Nanobody design against a Lachnospiraceae DUF3791 domain-containing protein

The target was a DUF3791 domain-containing protein from Lachnospiraceae.

Target sequence: MSYQRRLINYTIACVNEFAEAFNLNVKEAYRYLRDFKGIEFLKDFYEEEYLLSFDNVVEDLQALCRRNGGTI

Starting nanobody, numbered sequentially along the chain: QVQLQESGGGLVQAGGSLRLSCKASGIISDIALMTWYRQAPGKERELVALIKEGGVSNTVDSVKGRFTISRDNVQNTVYLEMNNLKPEDTAVYYCNAKGFDRLLRYWGQGTQVTVSS

Co-folded model of the target and the binder:
Amino acid sequence: MSYQRRLINYTIACVNEFAEAFNLNVKEAYRYLRDFKGIEFLKDFYEEEYLLSFDNVVEDLQALCRRNGGTI
Amino acid sequence: QVQLQESGGGLVQAGGSLRLSCKASGIISDIALMTWYRQAPGKERELVALIKEGGVSNTVDSVKGRFTISRDNVQNTVYLEMNNLKPEDTAVYYCNAKGFDRLLRYWGQGTQVTVSS
Repeated sequence: MSYQRRLINYTIACVNEFAEAFNLNVKEAYRYLRDFKGIEFLKDFYEEEYLLSFDNVVEDLQALCRRNGGTI
Repeated sequence: QVQLQESGGGLVQAGGSLRLSCKASGIISDIALMTWYRQAPGKERELVALIKEGGVSNTVDSVKGRFTISRDNVQNTVYLEMNNLKPEDTAVYYCNAKGFDRLLRYWGQGTQVTVSS
């Protein structure tokens, strides 16, 4: 599986986990993460975040998005 | 605004041990992840281990059971304890810090680890 496909699949999984954690639908979660640098973070930090549990990744996404203007 | 200084590299025989240190200074409150990378001659730089501010850590499969990452919050230092070293562990080891503001990465200058057979 190509790097790009692995990154896309991982991003989808992280968006779904974020949505579940904060009671959002998937579209709401994606838009929030996109708007507050969460998707960019997953792309740039893929190798590192992949070694962490989804719970830890969701914590990182929340913290990152809050530092960039997010309210969730 | 973060500065990283690695130390503890050197020459060791196969089966031996080394402990690398990475001291962070400057504005370190933004750092979310501290990471060790290594680069062997003619190869791409590769991830070795990571540790979060809160202490959650992991290592890549190729060093699992042999390398342990830890941190000392009093000294603002991250350690890589390397045991049962093998010649394929020979590389320059780099400390890296990632902050959440502007997704910045900070790199140290690297420390050489050489494992002889």

All structures were predicted, and every binding outcome was computed from them rather than measured.

1. S29D+V56H was predicted to bind worse than the starting nanobody, which remained the working design. In CDR1, Ser29 had grazed target Arg67, whereas Asp29 found no lasting partner despite its complementary charge. In CDR2, Val56 had rested against target Asn56, which His56 only brushed. Both positions lost contact, so either could have been responsible.

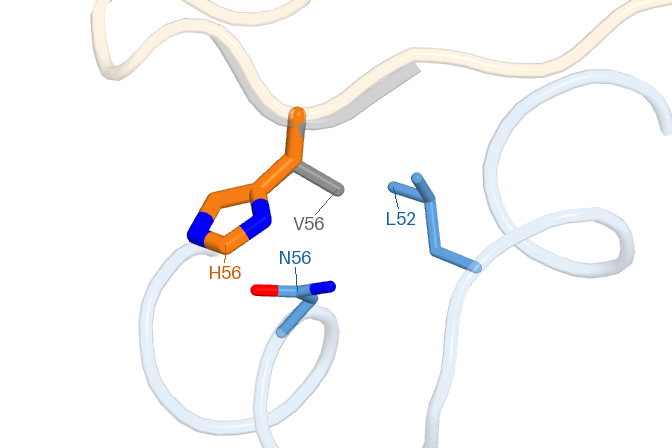
V56H beside target Leu52 and Asn56, with the old side chain in gray, the new one in orange and target residues in blue. Dashes in these pictures mark polar contacts in a single prediction; the description keeps to bonds found in a majority of the models.

2. L50Y+L103V was predicted to be damaging and was dropped. Leu50 in CDR2 had packed against target Glu48, Leu51 and Leu52, and Leu103 in CDR3 against target Glu40, Phe41 and Leu64. The variant could not be placed reliably on the target, so crowding by the larger tyrosine and lost reach with valine were only possible explanations.

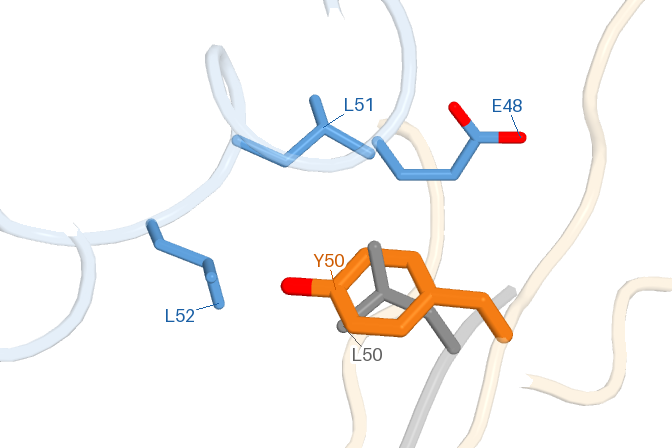
L50Y with target Glu48, Leu51 and Leu52.

3. D30I was predicted to be tolerated, without a gain, and the working design kept Asp30. This CDR1 aspartate had formed a salt bridge with target Arg67, while isoleucine made no persistent contact. The bridge apparently contributed little, as is common for charge pairs exposed to water.

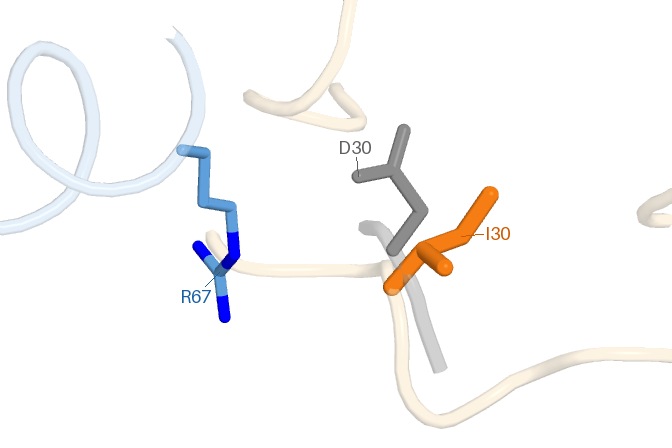
D30I and target Arg67.

4. L33M was predicted to be advantageous and entered the working design. Leu33 in CDR1 had lain against target Phe45 and Glu48. Met33 retained only the Glu48 contact in this model, and binder Phe100 lost its packing against target Arg67. A flexible, unbranched side chain may have fitted more comfortably, but the contacts did not explain the gain.

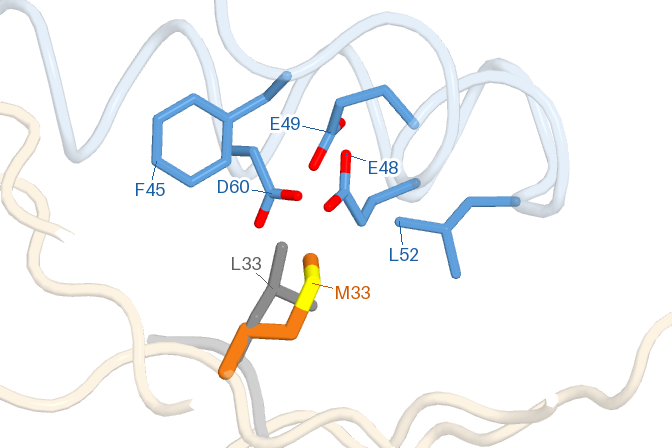
L33M among target Phe45, Glu48, Glu49, Leu52 and Asp60.

5. With M34V+K98A, the nanobody was predicted to bind better, and both substitutions were kept. Neither residue at CDR1 position 34 engaged the target. In CDR3, Ala98 still touched target Phe45 but gave up the lysine's packing and salt bridge with target Glu48. Binder Asp30 and Phe100 also lost contacts. Confining a lysine near a phenyl ring may have cost more than its bridge repaid, although an effect of Val34 on the nanobody's own structure was also possible.

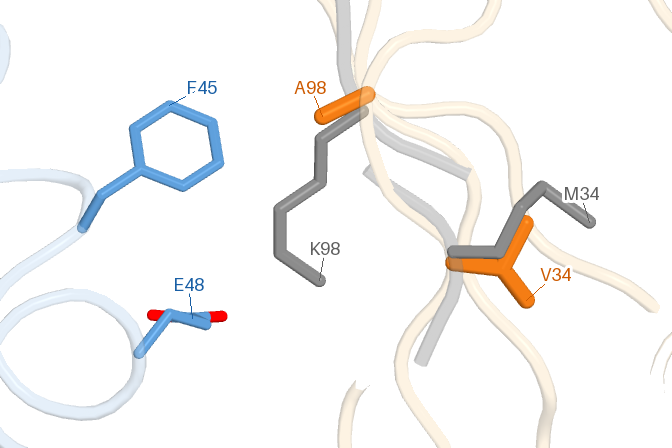
K98A and M34V, shown with target Phe45 and Glu48.

6. V56L+L103F was predicted to be tolerated, leaving binding about level, and was not adopted. Leu56 packed against target Asn56, which valine now only skimmed. Phe103 kept the leucine's contacts with target Glu40 and Phe41 and added Lys37, Phe45 and Leu64. There seemed to be room for an aromatic ring here, but the wider contact brought no net benefit.

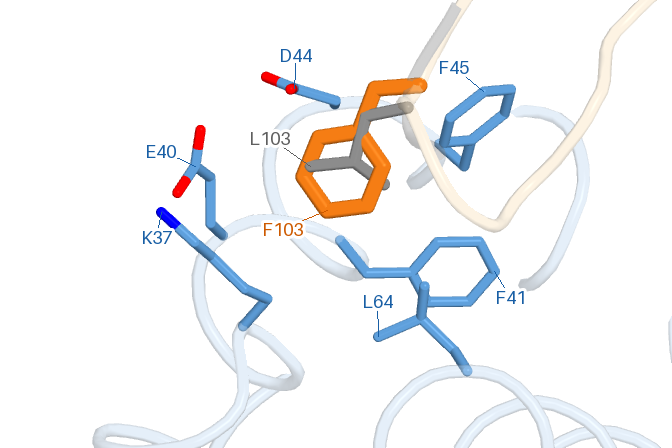
L103F with target Lys37, Glu40, Phe41, Asp44, Phe45 and Leu64.

7. M33F was predicted to bind about as well as the working design, so Met33 stayed. Both side chains lay against target Phe45 and Glu48, suggesting that either hydrophobic residue could fill this space. Elsewhere, binder Asp30 recovered its bridge to target Arg67, while binder Asp101 stopped packing against that arginine.

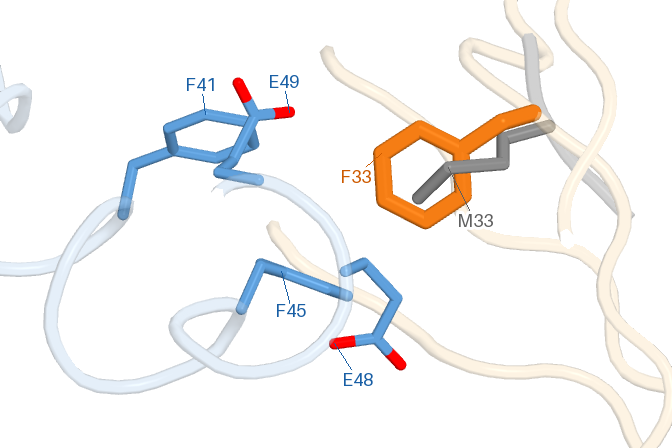
M33F near target Phe41, Phe45, Glu48 and Glu49.

8. N58A+D101A was predicted to be advantageous and became the working design. In CDR2, Asn58 had hydrogen-bonded to the backbone of target Leu51, and Ala58 packed against that residue instead. In CDR3, Ala101 only grazed target Arg67 and Asn68, giving up the aspartate's bridge to Arg67. Binder Asp30 took over that pairing, and binder Phe100 gained contact with target Asp60 and Leu64. Better seating of the ring may have outweighed the lost polar bonds.

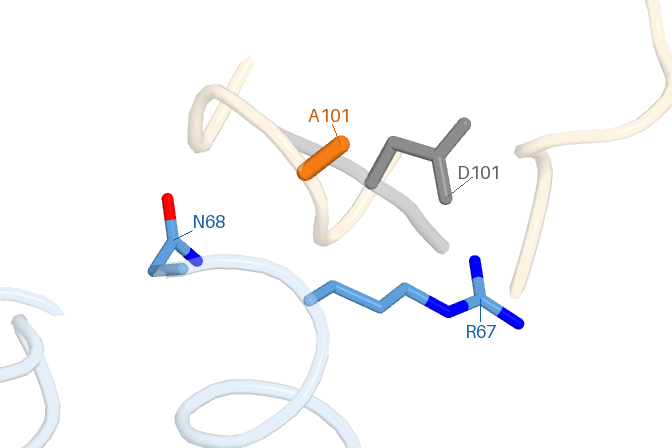
D101A beside target Arg67 and Asn68.

9. L103V+R105A was predicted to bind far worse and was discarded. Leu103 had covered target Lys37, Glu40, Phe41 and Leu64. Arg105, also in CDR3, had hydrogen-bonded to the backbone of target Asp44, lain against Phe45 and paired with Glu48. Neither smaller replacement held on to the target, and the nanobody shifted, losing contacts from its Asp30 and Met33. The two original side chains together probably anchored the binding orientation.

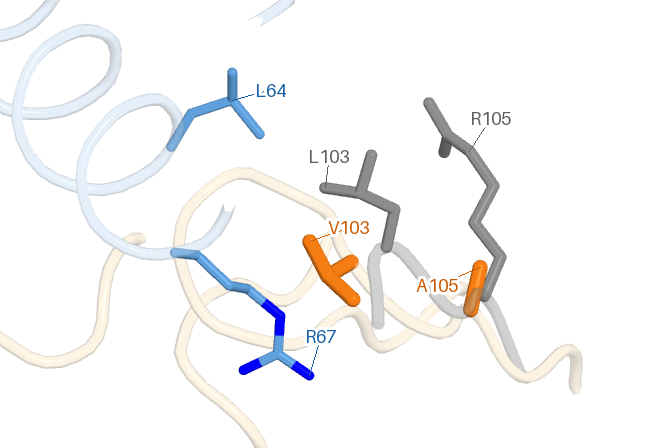
L103V and R105A with target Leu64 and Arg67, the old binder superimposed on the new pose.

10. K52M+R105Y was predicted to be damaging and was not kept. In CDR2, Met52 touched target Asp60 but could not reproduce the lysine's salt bridge. Tyr105 hydrogen-bonded to target Asp44 and packed against it and Phe45, but the bridge to Glu48 was gone. Removing positive charges that faced this acidic surface was a likely cause, though the share of each substitution was unresolved.

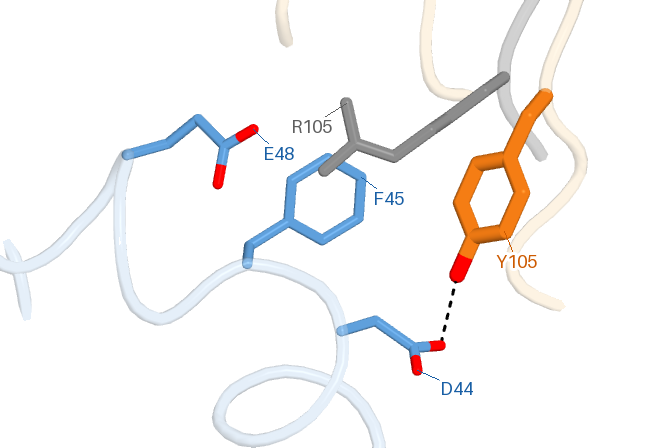
R105Y with target Asp44, Phe45 and Glu48.

11. The V56Q+A101D variant was predicted to bind worse, leaving the working design unchanged. Gln56, like valine, made only glancing contact with target Asn56. Asp101 restored the salt bridge to target Arg67 that alanine lacked. Together with variant 8, this hinted that alanine suited position 101 better, although neither variant changed that position alone.

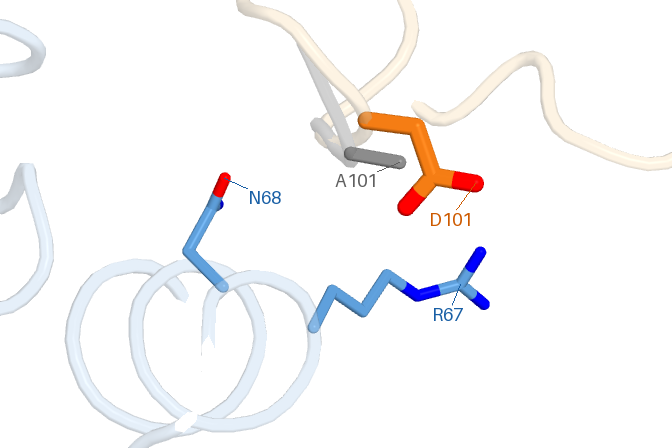
A101D next to target Arg67 and Asn68.

12. L50D was predicted to be severely damaging, and Leu50 was retained. Leucine had packed against target Glu48, whereas aspartate scarcely reached Glu48, Leu51 or Leu52. Binder Met33 also lost contact with target Phe45, and a new bridge from binder Lys52 to target Glu59 did not compensate. The likely problem was replacing hydrophobic cover with a negative charge next to a glutamate and nonpolar side chains.

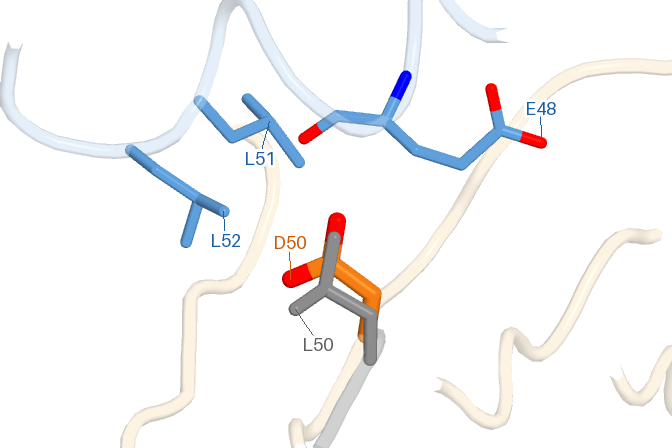
L50D with target Glu48, Leu51 and Leu52.

13. For V56H+F100I, the prediction was worse binding, and neither substitution was carried forward. Position 56 stayed at the margin of target Asn56. Phe100 in CDR3 had spanned target Phe41, Asp60, Ala63 and Leu64, with its backbone hydrogen-bonded to Asn68. Ile100 reached only target Phe41. The smaller, branched side chain probably underfilled this site, though His56 may have contributed.

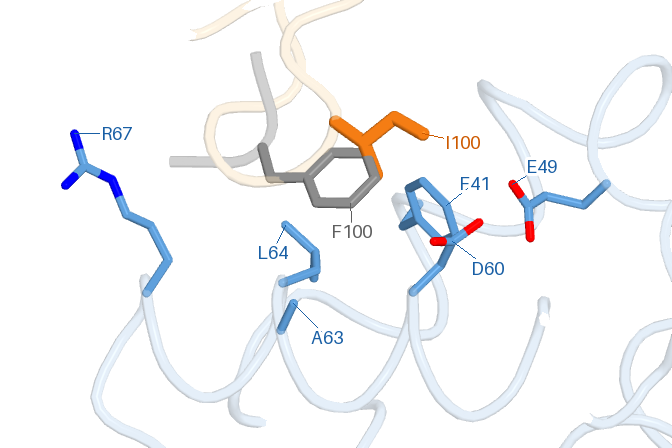
F100I among target Phe41, Asp60, Ala63, Leu64 and Arg67.

14. F100R+R105K was predicted to be damaging and was set aside. Arg100 lost the phenylalanine's contacts and lay against target Arg67, bringing like charges together. Lys105 preserved the arginine's interactions with target Asp44, Phe45 and Glu48. The contacts therefore pointed to position 100 as the likelier cause.

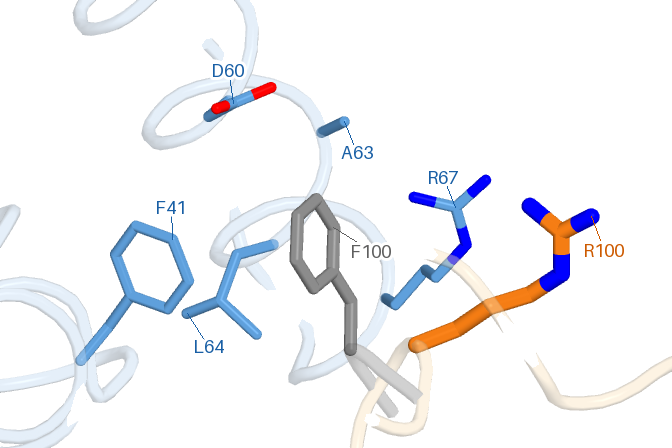
F100R with target Phe41, Asp60, Ala63, Leu64 and Arg67.

15. L50E+L103E was predicted to bind worse, so both leucines stayed. Glu50 still packed against target Glu48 and also reached Leu51, but Glu103 lost the whole patch formed by target Lys37, Glu40, Phe41 and Leu64. Both substitutions brought negative charge toward target acids, so repulsion and lost hydrophobic contact were plausible causes.

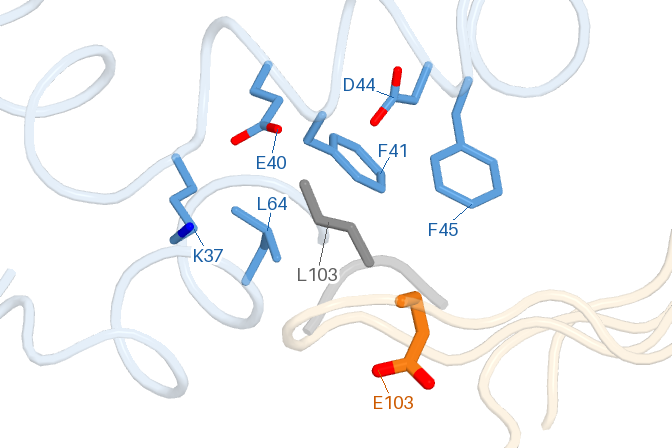
L103E and target Lys37, Glu40, Phe41, Asp44 and Leu64.

16. T35R+A58G was predicted to be strongly damaging and was rejected. Thr35 in CDR1 had lightly touched target Glu48, and Ala58 had rested on target Leu51. No dependable binding arrangement emerged for the variant. Arginine may have been too bulky despite the nearby acid, or glycine may have removed useful packing and loosened the backbone.

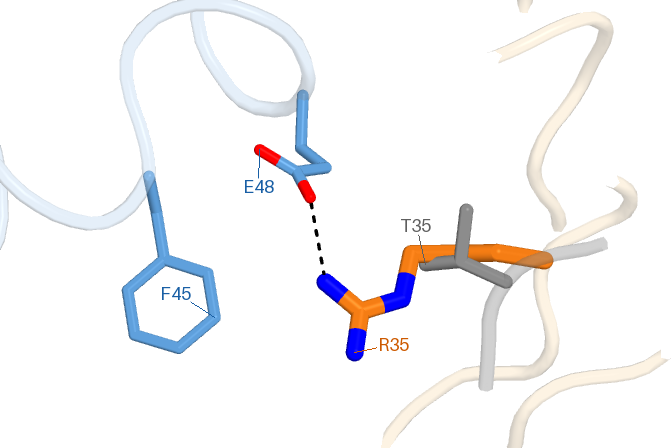
T35R with target Phe45 and Glu48.

17. E53S+F100W was predicted to bind better, and both substitutions joined the working design. Trp100 kept the phenylalanine's packing and its backbone hydrogen bond to target Asn68, while extending to target Phe45 and Arg67. The larger ring probably filled the site more completely. CDR2 position 53 had no stable contact before or after, but removing its negative charge may also have helped against an acidic target.

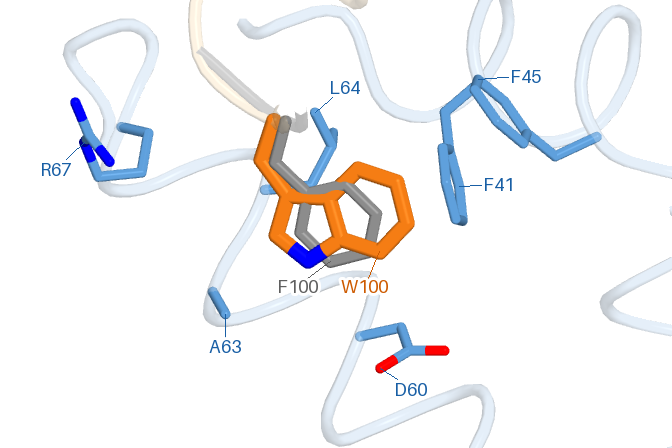
F100W among target Phe41, Phe45, Asp60, Ala63, Leu64 and Arg67.

18. D30L+L103M was predicted to be damaging and was not adopted. Leu30 lost the aspartate's bridge to target Arg67, while Met103 kept the leucine's contacts and added target Phe45. Binder Trp100, however, lost its packing against target Ala63 and Arg67 and its backbone bond to Asn68. Since D30I had been tolerated earlier, the disturbance around Trp100 may have mattered more than the bridge itself.

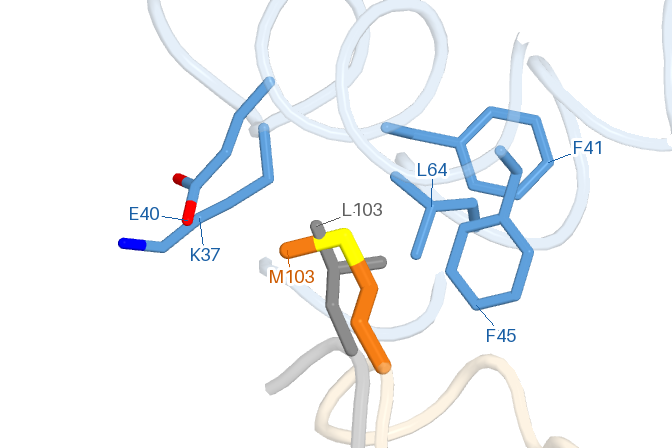
L103M with target Lys37, Glu40, Phe41, Phe45 and Leu64.

19. With T35S+L103T, the nanobody was predicted to bind far worse, and the working design stood. Ser35 brushed target Glu48 much as threonine had. Thr103 hydrogen-bonded to target Glu40 and Asp44 but kept only Phe41 of the leucine's packing partners. Binder Trp100 lost target Phe45, and binder Arg102 lost its backbone bond to target Asn68. The new polar bonds apparently could not replace a larger hydrophobic side chain, though Ser35 was not tested separately.

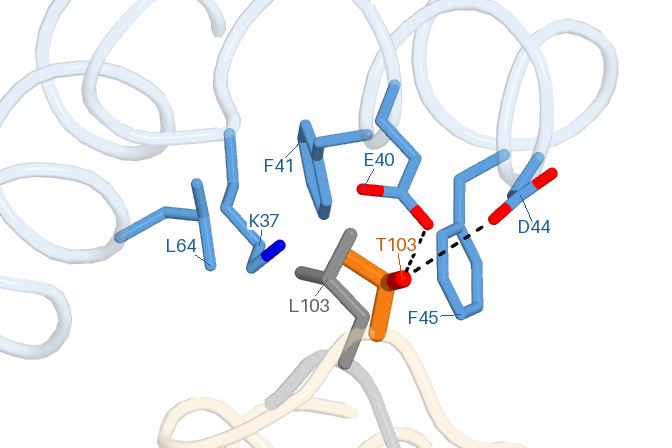
L103T beside target Glu40, Phe41, Asp44 and Leu64.

The best design overall was variant 17, which carried L33M+M34V+E53S+N58A+K98A+F100W+D101A. Its interface was modelled with confidence, and it was predicted to bind far better than the starting nanobody.

Final sequence: QVQLQESGGGLVQAGGSLRLSCKASGIISDIAMVTWYRQAPGKERELVALIKSGGVSATVDSVKGRFTISRDNVQNTVYLEMNNLKPEDTAVYYCNAAGWARLLRYWGQGTQVTVSS

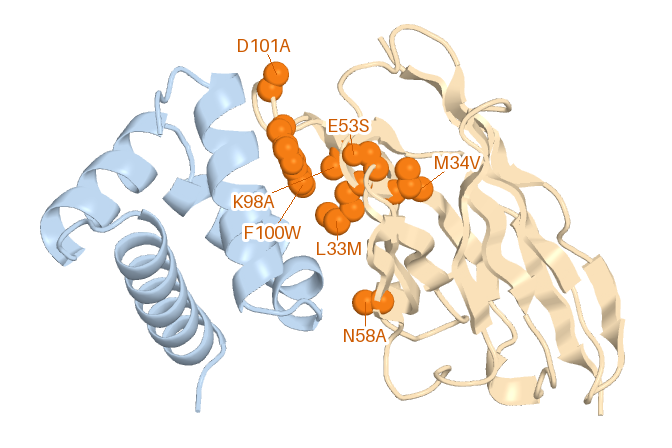
The whole final complex, with the target in pale blue, the binder in pale orange and side chains that differ from the start as orange spheres.

The predictions favored large hydrophobic CDR3 side chains over the helical surface around target Phe41, Phe45 and Leu64. Binder position 100 did best with an aromatic ring, with tryptophan in the best design. Position 103 suited leucine and accepted phenylalanine. Variants with valine, threonine, glutamate or methionine there fared worse, always alongside a second substitution.

Around target Glu48 and Leu51, the favored binder had methionine or phenylalanine at 33, leucine at 50 and alanine at 58. Its unchanged framework also took part, with Tyr37 hydrogen-bonding to target Glu48 and Leu47 packing against target Glu47, Glu48 and Leu51. It kept positive charges at Lys52 and Arg105, facing target Asp60 and Glu48 respectively. Other salt bridges appeared dispensable: Asp30 could be replaced in the starting nanobody, and improved variants carried alanine at 98 and 101.

The predictions most clearly disfavored aspartate at binder position 50. Paired substitutions also argued against short or acidic residues at 103, isoleucine or arginine at 100, and removing both positive charges at 52 and 105. More tentatively, they argued against added bulk at 35 or 50.